The starting design is an 81-residue minibinder directed at a heavy-metal-associated domain-containing protein from a Hyphomicrobiales bacterium. All structures here are computed, and effects on binding are inferred from those models rather than measured.

Target: MGELAGANPAGASVALAITGMSCGGCVGVVKRMLSKVPGVAGVDVDRCTGRAVVAGTAAAQELIEALQGTGYGARLA

Starting binder: SPFSNKDIIKFFDTLDKAVKEAKKKEQVTKTVTLDGMTFEITARKVGDKFDFSITNDKGKSGDGEVSEDDLDKLVDIAENL

Predicted complex (target, then binder):
């Protein structure tokens, strides 16, 4: 039960599953794009698992949209 | 940010290649063109980190020491040149 559909983050983080991420540069792109979203307090990206954990109040939909056009797929984990 | 997402992706690809080569050669210089401006990027391995120097084609330079997982900090340097 990792889904928080429709809820604001209650001081929690949003976990994203990201496809196509295998290198340090790929991590950098993901971190950069997610960090631009209003309400993001921090981004932790794990190359090995393909997961990003985004702290702050940004909605999952805005985070997923921020990665559109990058070549990386993102969805709520 | 004045750089397009495509240019940011290209910049990170160049940084990743620079890191890989610097691990073997200790120092490497690469060039990349973003939004019509050419940047010269020099990476030097220092222990487990990398000293980067980024110079644009107008002669402005910035430096940063980063780990491989913090390459995003170098985008900020390039954007502010």
């Amino acid at each position: 039960m990792g889904e928080l559909a429709g809820a604001n983050p209650a001081g929690a983080s949003v976990a994203l599953a990201i496809t196509g991420m295998s290198c340090g540069g790929c991590v950098g792109v993901v971190k950069r794009m997610l960090s631009k979203v209003p309400g993001v307090a921090g981004v932790d990206v794990d190359r090995c698992t393909g997961r990003a954990v985004v702290a702050g109040t940004a909605a999952a939909q805005e985070l997923i949209e921020a990665l559109q056009g990058t070549g990386y797929g993102a969805r709520l984990a | 940010s004045p750089f397009s997402n495509k240019d940011i992706i290209k910049f990170f690809d160049t940084l990743d290649k620079a890191v890989k080569e610097a691990k073997k050669k200790e120092q490497v210089t690469k060039t990349v063109t973003l939004d019509g401006m050419t940047f010269e990027i020099t990476a030097r391995k220092v222990g487990d980190k990398f000293d980067f120097s980024i110079t644009n084609d107008k002669g402005k330079s910035g430096d940063g020491e980063v780990s491989e997982d913090d390459l995003d900090k170098l985008v900020d340097i390039a954007e502010n040149l």

The binder's first helix lies along a target helix, with N5 against target M33, I8 against R32 and M33, I9 against V29 and T70, and F12 across G25, G28 and V29. Binder D16 touches target C23 and hydrogen-bonds to the G25 backbone. On the second helix, binder V75 rests on target R32, while D76 and E79 form salt bridges with it. Binder D72 pairs with target K31, and binder loop residue D69 with target R47.

## Variant 1: D72Q/D76W

D72Q/D76W is predicted to lower affinity. The binder's aspartates pair with target K31 and R32, and neither replacement is charged. Lost charge pairing is a plausible cause, although the variant has no reliable placement from which to read new contacts. The starting design remains the current lead.

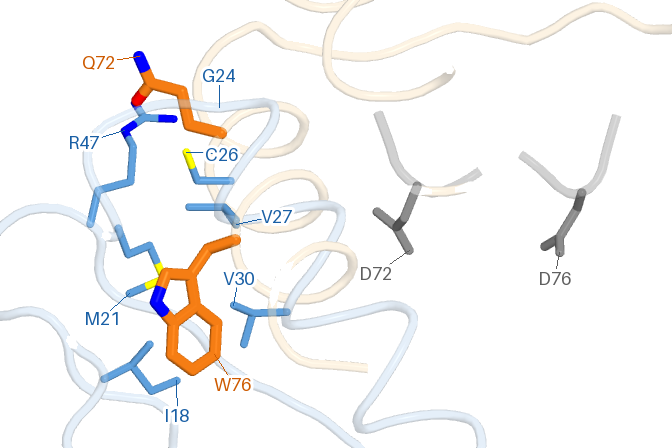
D72Q/D76W overlaid on the earlier pose near target C26, V27 and R47, with old side chains in gray, new ones in orange and target residues in blue. Dashes in these pictures mark polar contacts in a single prediction; the description keeps to bonds found in a majority of the models.

## Variant 2: F12I/D72T

In this binder, F12I/D72T reduces predicted binding. Isoleucine replaces the flat ring covering target G25, G28 and V29, and threonine cannot keep the salt bridge to target K31. The modelled pose becomes uncertain, and either change could be responsible.

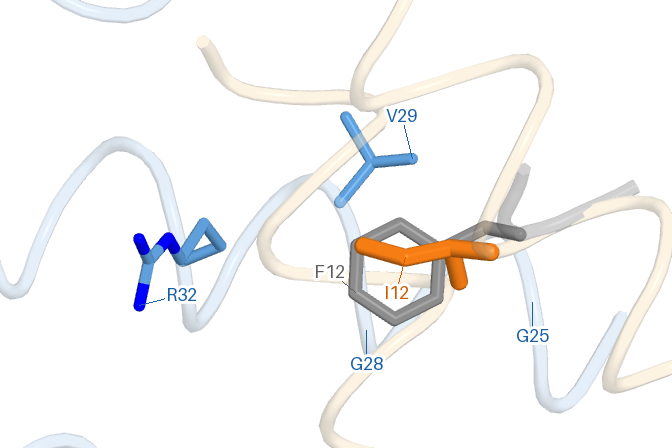
F12I overlaid on the earlier pose beside target G25, G28, V29 and R32.

## Variant 3: D16L/V46K

Should D16L/V46K be adopted, the target is expected to be held much more tightly. Binder L16 gives up the hydrogen bond to target G25 and only grazes C23, while position 46, on a strand, has no consistent target contact before or after.

The pose shifts, however. Binder N5 gains a hydrogen bond to the target A66 backbone, I9 moves from target V29 to Y72, and F12 trades target G28 for C26. The gain may come from this reseating, perhaps eased by removing a charge beside target C23, but the substitutions are not tested separately. Both are carried forward in what is now the current lead.

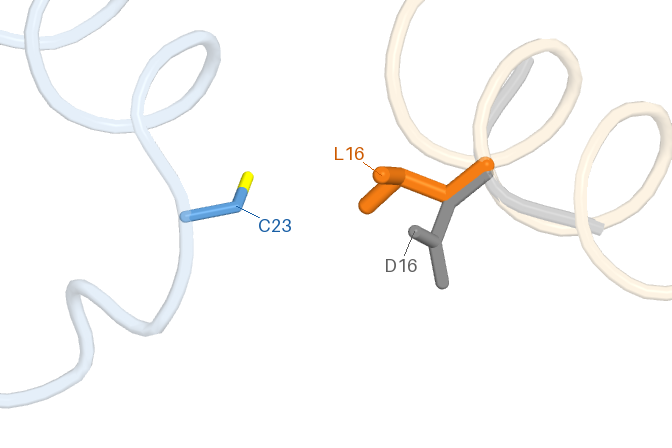
D16L beside target C23, with the old binder overlaid on the new pose.

## Variant 4: D69E/L71V/E79H

Predicted binding strength for D69E/L71V/E79H is far lower than for the current lead. In the lead, binder D69 hydrogen-bonds to the backbone of target G24 and G25 and pairs with R47, an arrangement that the longer glutamate may not fit. The variant also shortens binder L71, which brushes target G25, and removes the acid that E79 offers target R32. No dependable pose emerges.

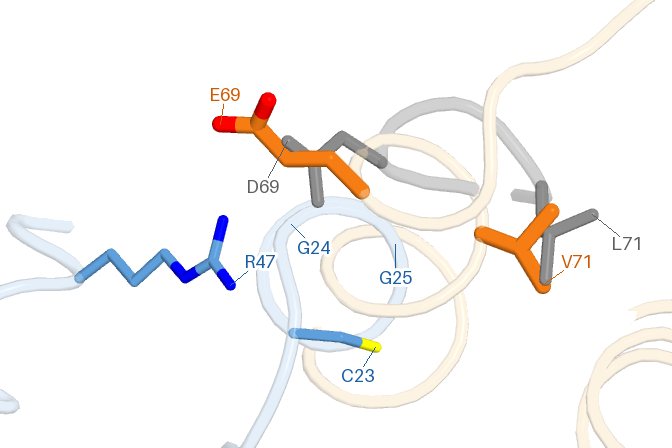
D69E/L71V overlaid on the earlier pose near target C23, G24, G25 and R47.

## Variant 5: F12W/E68Q/D72S

Bearing F12W/E68Q/D72S, the binder is computed to bind far less strongly. Tryptophan may be too bulky where F12 meets target G25, C26 and V29. The other substitutions remove binder acids near target G25 and G28, and the uncertain placement leaves their share unresolved.

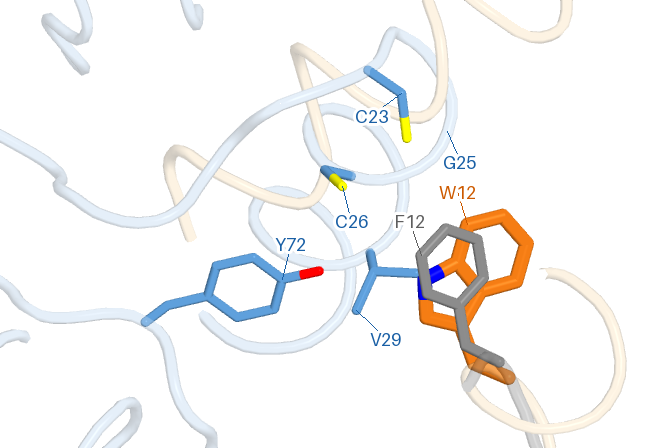
F12W overlaid on the earlier pose among target G25, C26, V29 and Y72.

## Variant 6: S4W/F12M/D76Y

S4W/F12M/D76Y is predicted to be strongly affinity-lowering. It puts a large ring where binder S4 skims target K36, exchanges the rigid F12 for a flexible chain, and forfeits the D76 salt bridge to target R32. The model cannot seat the binder with confidence, and any of these changes could contribute.

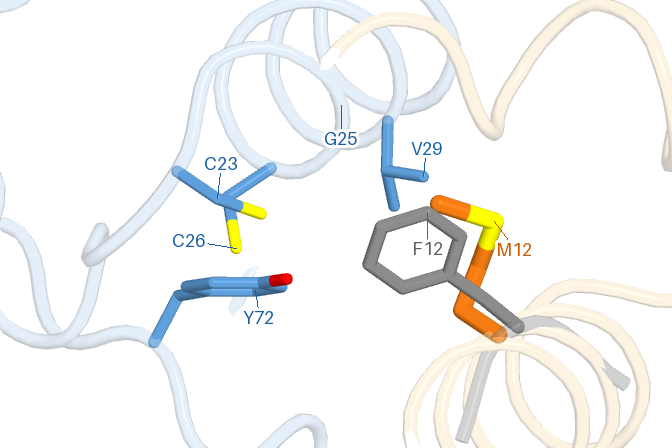
F12M overlaid on the earlier pose among target G25, C26, V29 and Y72.

## Variant 7: F12L/L16H/E79R

In this binder, F12L/L16H/E79R sharply reduces predicted binding and leaves the pose undefined. Arginine at binder position 79 would be expected to repel target R32, the glutamate's former partner. The changes at 12 and 16 simultaneously reshape the surface facing target C23, G25 and C26.

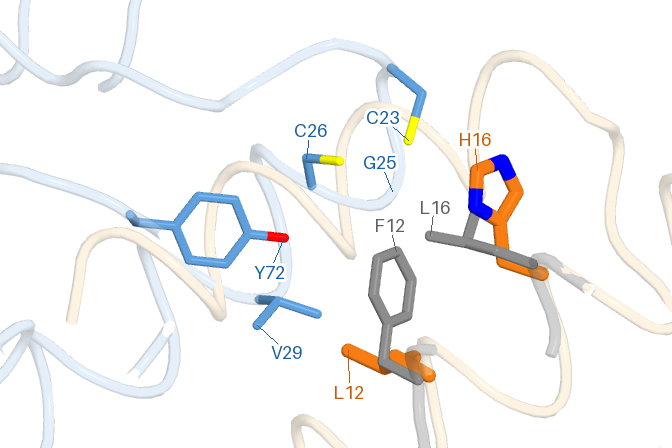
F12L/L16H overlaid on the earlier pose near target C23, G25, C26 and V29.

## Variant 8: E68R/D76P/E79W

With E68R/D76P/E79W, the target is expected to be held far more weakly. Both binder acids that pair with target R32 are gone, and proline probably distorts the second helix. E68R also reverses a charge at the edge of the interface, by target G25. No credible docking results.

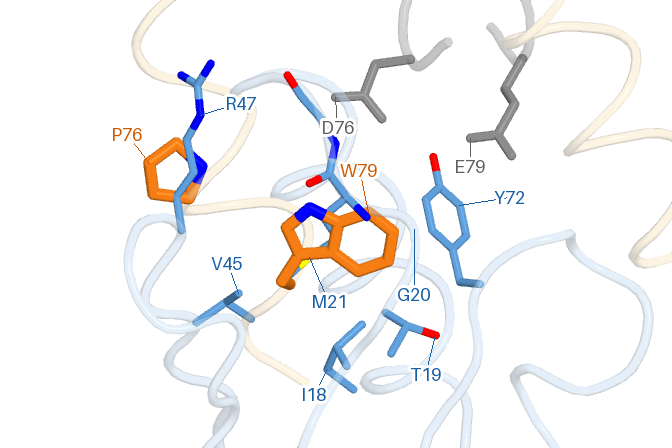
D76P/E79W overlaid on the earlier pose, with target M21, S22, R47 and Y72 among the residues drawn.

## Variant 9: N5V/I8E/E79Y

Computed binding for N5V/I8E/E79Y falls far below that of the current lead. Valine lacks the amide with which binder N5 can hydrogen-bond to target K36 and the A66 backbone. Binder I8 and E79 both contact target R32, and the new acid at position 8 apparently does not make up for the losses, since the pose is unreliable.

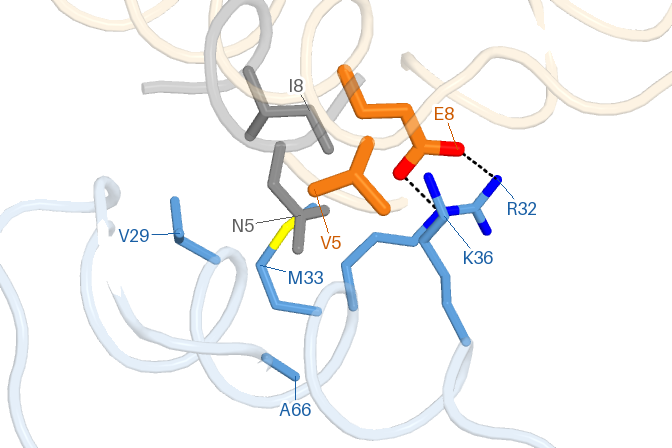
N5V/I8E near target V29, R32, M33, K36 and A66.

## Variant 10: F12P/D72K/E79A

Bearing F12P/D72K/E79A, the binder is predicted to bind much less strongly, with no settled placement. Proline likely disrupts the first helix where it meets target G25, C26 and V29. Lysine at binder position 72 and the loss of E79 also make the binder less acidic opposite a basic target surface.

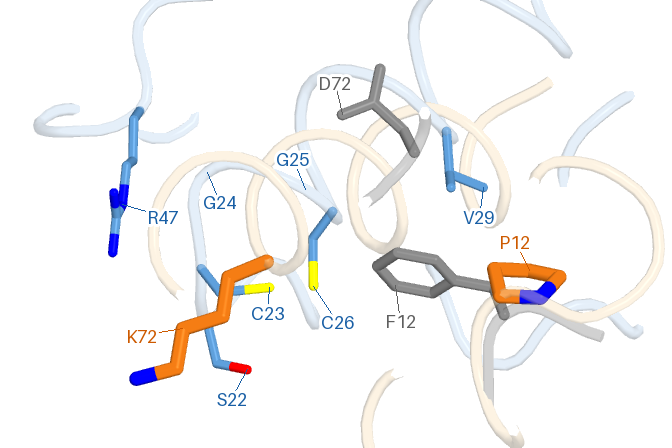
F12P/D72K overlaid on the earlier pose near target G24, G25, C26, V29 and R47.

## Variant 11: F12N/K46V

F12N/K46V is modelled as greatly affinity-lowering, and its pose is uncertain. Binder position 46 has no stable target contact in the lead, so suspicion falls on position 12. Asparagine offers far less nonpolar surface to target G25, C26 and V29, which may leave the first helix poorly anchored in this sequence.

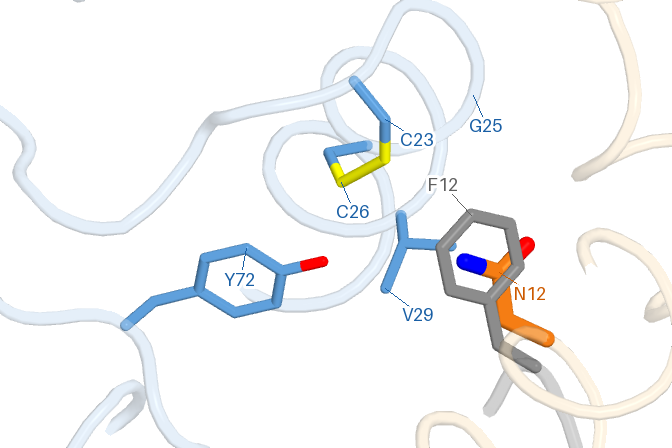
F12N among target C23, G25, C26, V29 and Y72.

## Variant 12: N5Y/I9L/E68F

In this binder, N5Y/I9L/E68F greatly reduces computed binding. Tyrosine is unlikely to reproduce the hydrogen bonds from binder N5 to target K36 and A66, and leucine alters the shape presented to target M33, T70 and Y72. Phenylalanine replaces an acid that only skirts target G25. Without a trustworthy pose, these effects cannot be separated.

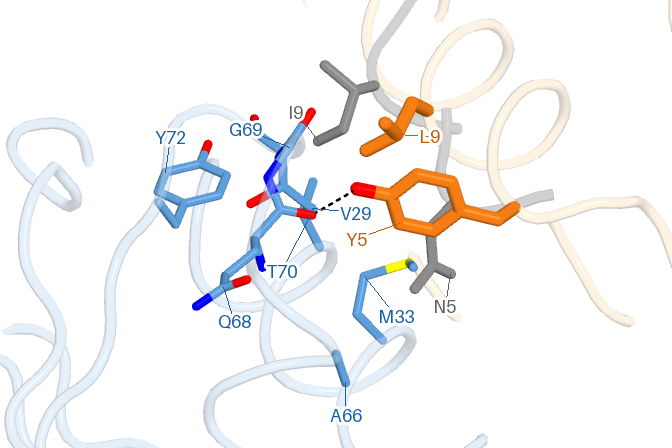
N5Y/I9L near target M33, A66, T70 and Y72.

## Variant 13: K6R/I9Y

Should K6R/I9Y be adopted, the predicted hold on the target is far weaker. K6R is a conservative change at a binder position with no lasting target contact, making I9Y the likelier cause. The ring may not fit against target M33, T70 and Y72 with the rest of the helix as it stands, though the placement is too doubtful to confirm this.

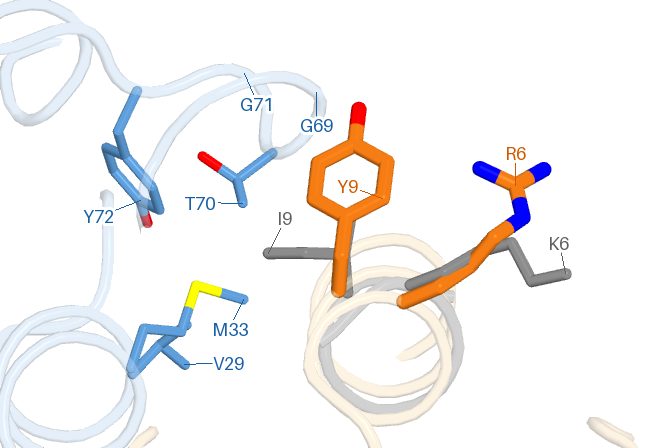
K6R/I9Y near target M33, T70, G71 and Y72.

## Variant 14: Q27K/D70E/D72K

Binding strength for Q27K/D70E/D72K is computed to be far lower than for the current lead, and the docking is unresolved. Of these binder positions, only 72 consistently touches the target, at G25 and G28. A long, positive side chain may suit neither that close approach nor the basic target residues nearby.

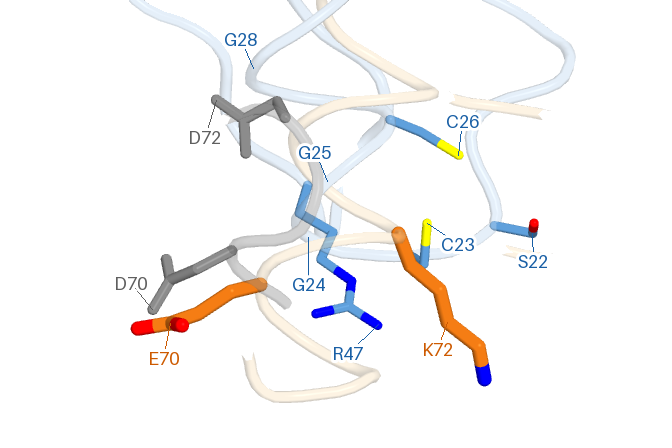
D70E/D72K overlaid on the earlier pose near target G24, G25, G28 and R47.

## Variant 15: K6A/K49L/L71F

Bearing K6A/K49L/L71F, the binder is expected to bind far less strongly and has no well-defined pose. The contacts do not explain this: binder K6 and K49 make no regular contact with the target, and L71 only brushes target G25. An effect on the binder's own fold is possible.

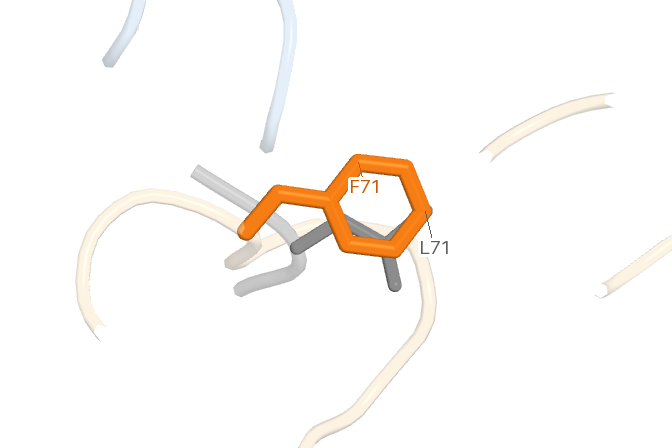
L71F overlaid on the earlier pose, with no target residue close enough to be drawn.

## Variant 16: S4Y/D72N/V75W

S4Y/D72N/V75W is predicted to lower affinity greatly. Large rings replace binder S4, at the fringe of target K36, and V75, against target R32, while position 72 loses its charge. Crowding is a reasonable inference, but the model offers no firm placement to check it against.

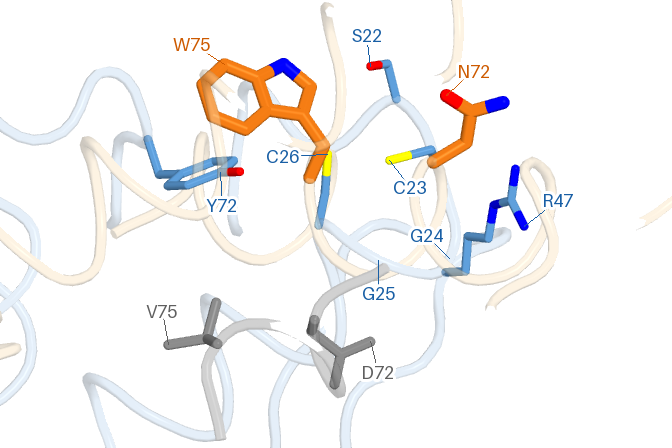
D72N/V75W overlaid on the earlier pose near target C23, G24, G25, C26 and R47.

## Variant 17: F3E/D69L/D76Y

In this binder, F3E/D69L/D76Y cuts predicted binding steeply and leaves the pose in doubt. The salt bridges from binder D69 to target R47 and from D76 to target R32 can no longer form, which probably matters. Binder F3 bonds to target K36 through its backbone, so the effect of changing its side chain is less clear.

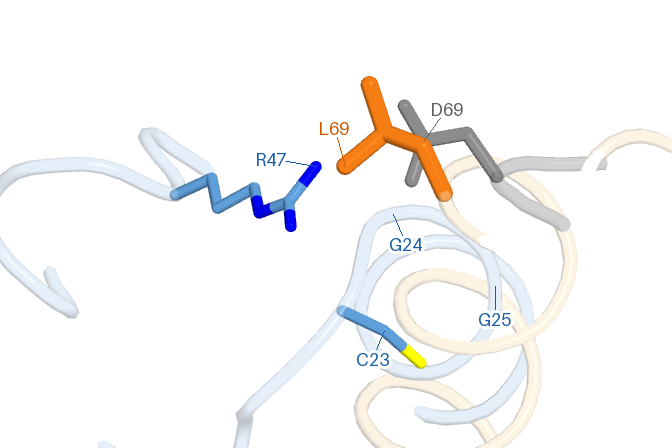
D69L overlaid on the earlier pose near target C23, G24, G25 and R47.

## Variant 18: I9Y/F12N/K46V

With I9Y/F12N/K46V, the target is predicted to be held much more tightly. Binder Y9 leaves target M33 and lies along the target loop at T70, G71 and Y72. Binder N12 loses the contact with target C26 but keeps V29 and hydrogen-bonds to the G25 backbone. Binder I8 now also reaches target V29 and M33, while position 46 still has no persistent contact.

This variant differs from the poorly ranked F12N/K46V only by I9Y, yet I9Y also fares badly alongside K6R, with F12 retained. Positions 9 and 12, about a helical turn apart, therefore appear coupled. The smaller asparagine may let the helix settle so that tyrosine fits, while tyrosine restores lost aromatic surface. All three substitutions are carried forward.

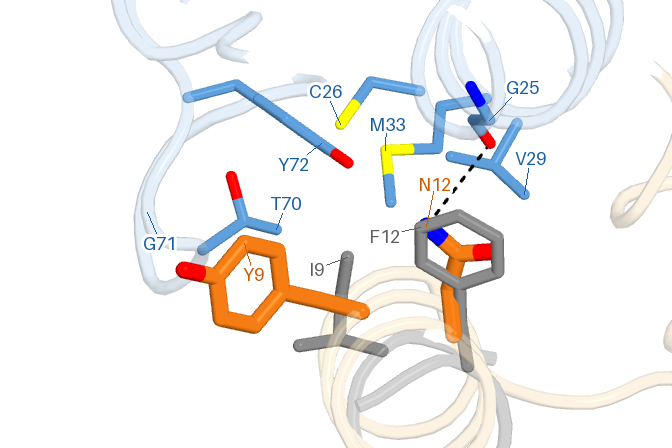
I9Y/F12N near target G25, V29, T70, G71 and Y72.

## The final design and the target's preferences

The best design overall is variant 18, with a confidently modelled interface and far stronger predicted binding than the start. Position 46 has returned to valine, so the net change is I9Y/F12N/D16L.

Final binder: SPFSNKDIYKFNDTLLKAVKEAKKKEQVTKTVTLDGMTFEITARKVGDKFDFSITNDKGKSGDGEVSEDDLDKLVDIAENL

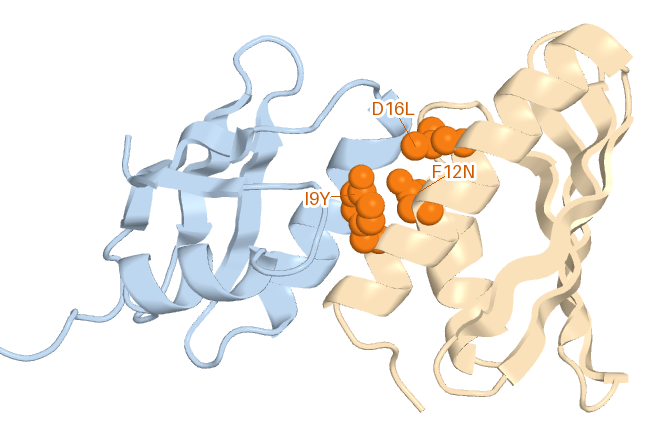
The whole final complex, with the target in pale blue, the binder in pale orange and the side chains that differ from the start as orange spheres.

On the binder's first helix, the predictions favor an amide at position 5 for target K36 and the A66 backbone, an aliphatic side chain at 8 for target V29, R32 and M33, and leucine at 16 beside target C23. They favor tyrosine at 9, against the target's T70–Y72 loop, together with asparagine at 12, which bonds to the backbone left exposed at target G25.

Elsewhere, they favor keeping the binder's acids: D69 for target R47, D76 and E79 for target R32, and D72 near target G28, with a compact V75 against R32. This evidence is less direct, since these positions change only in combination with others. The predictions argue against removing or reversing those charges, placing proline in either helix, adding bulky rings at binder positions 4, 5 or 75, and introducing Y9 or N12 without the other.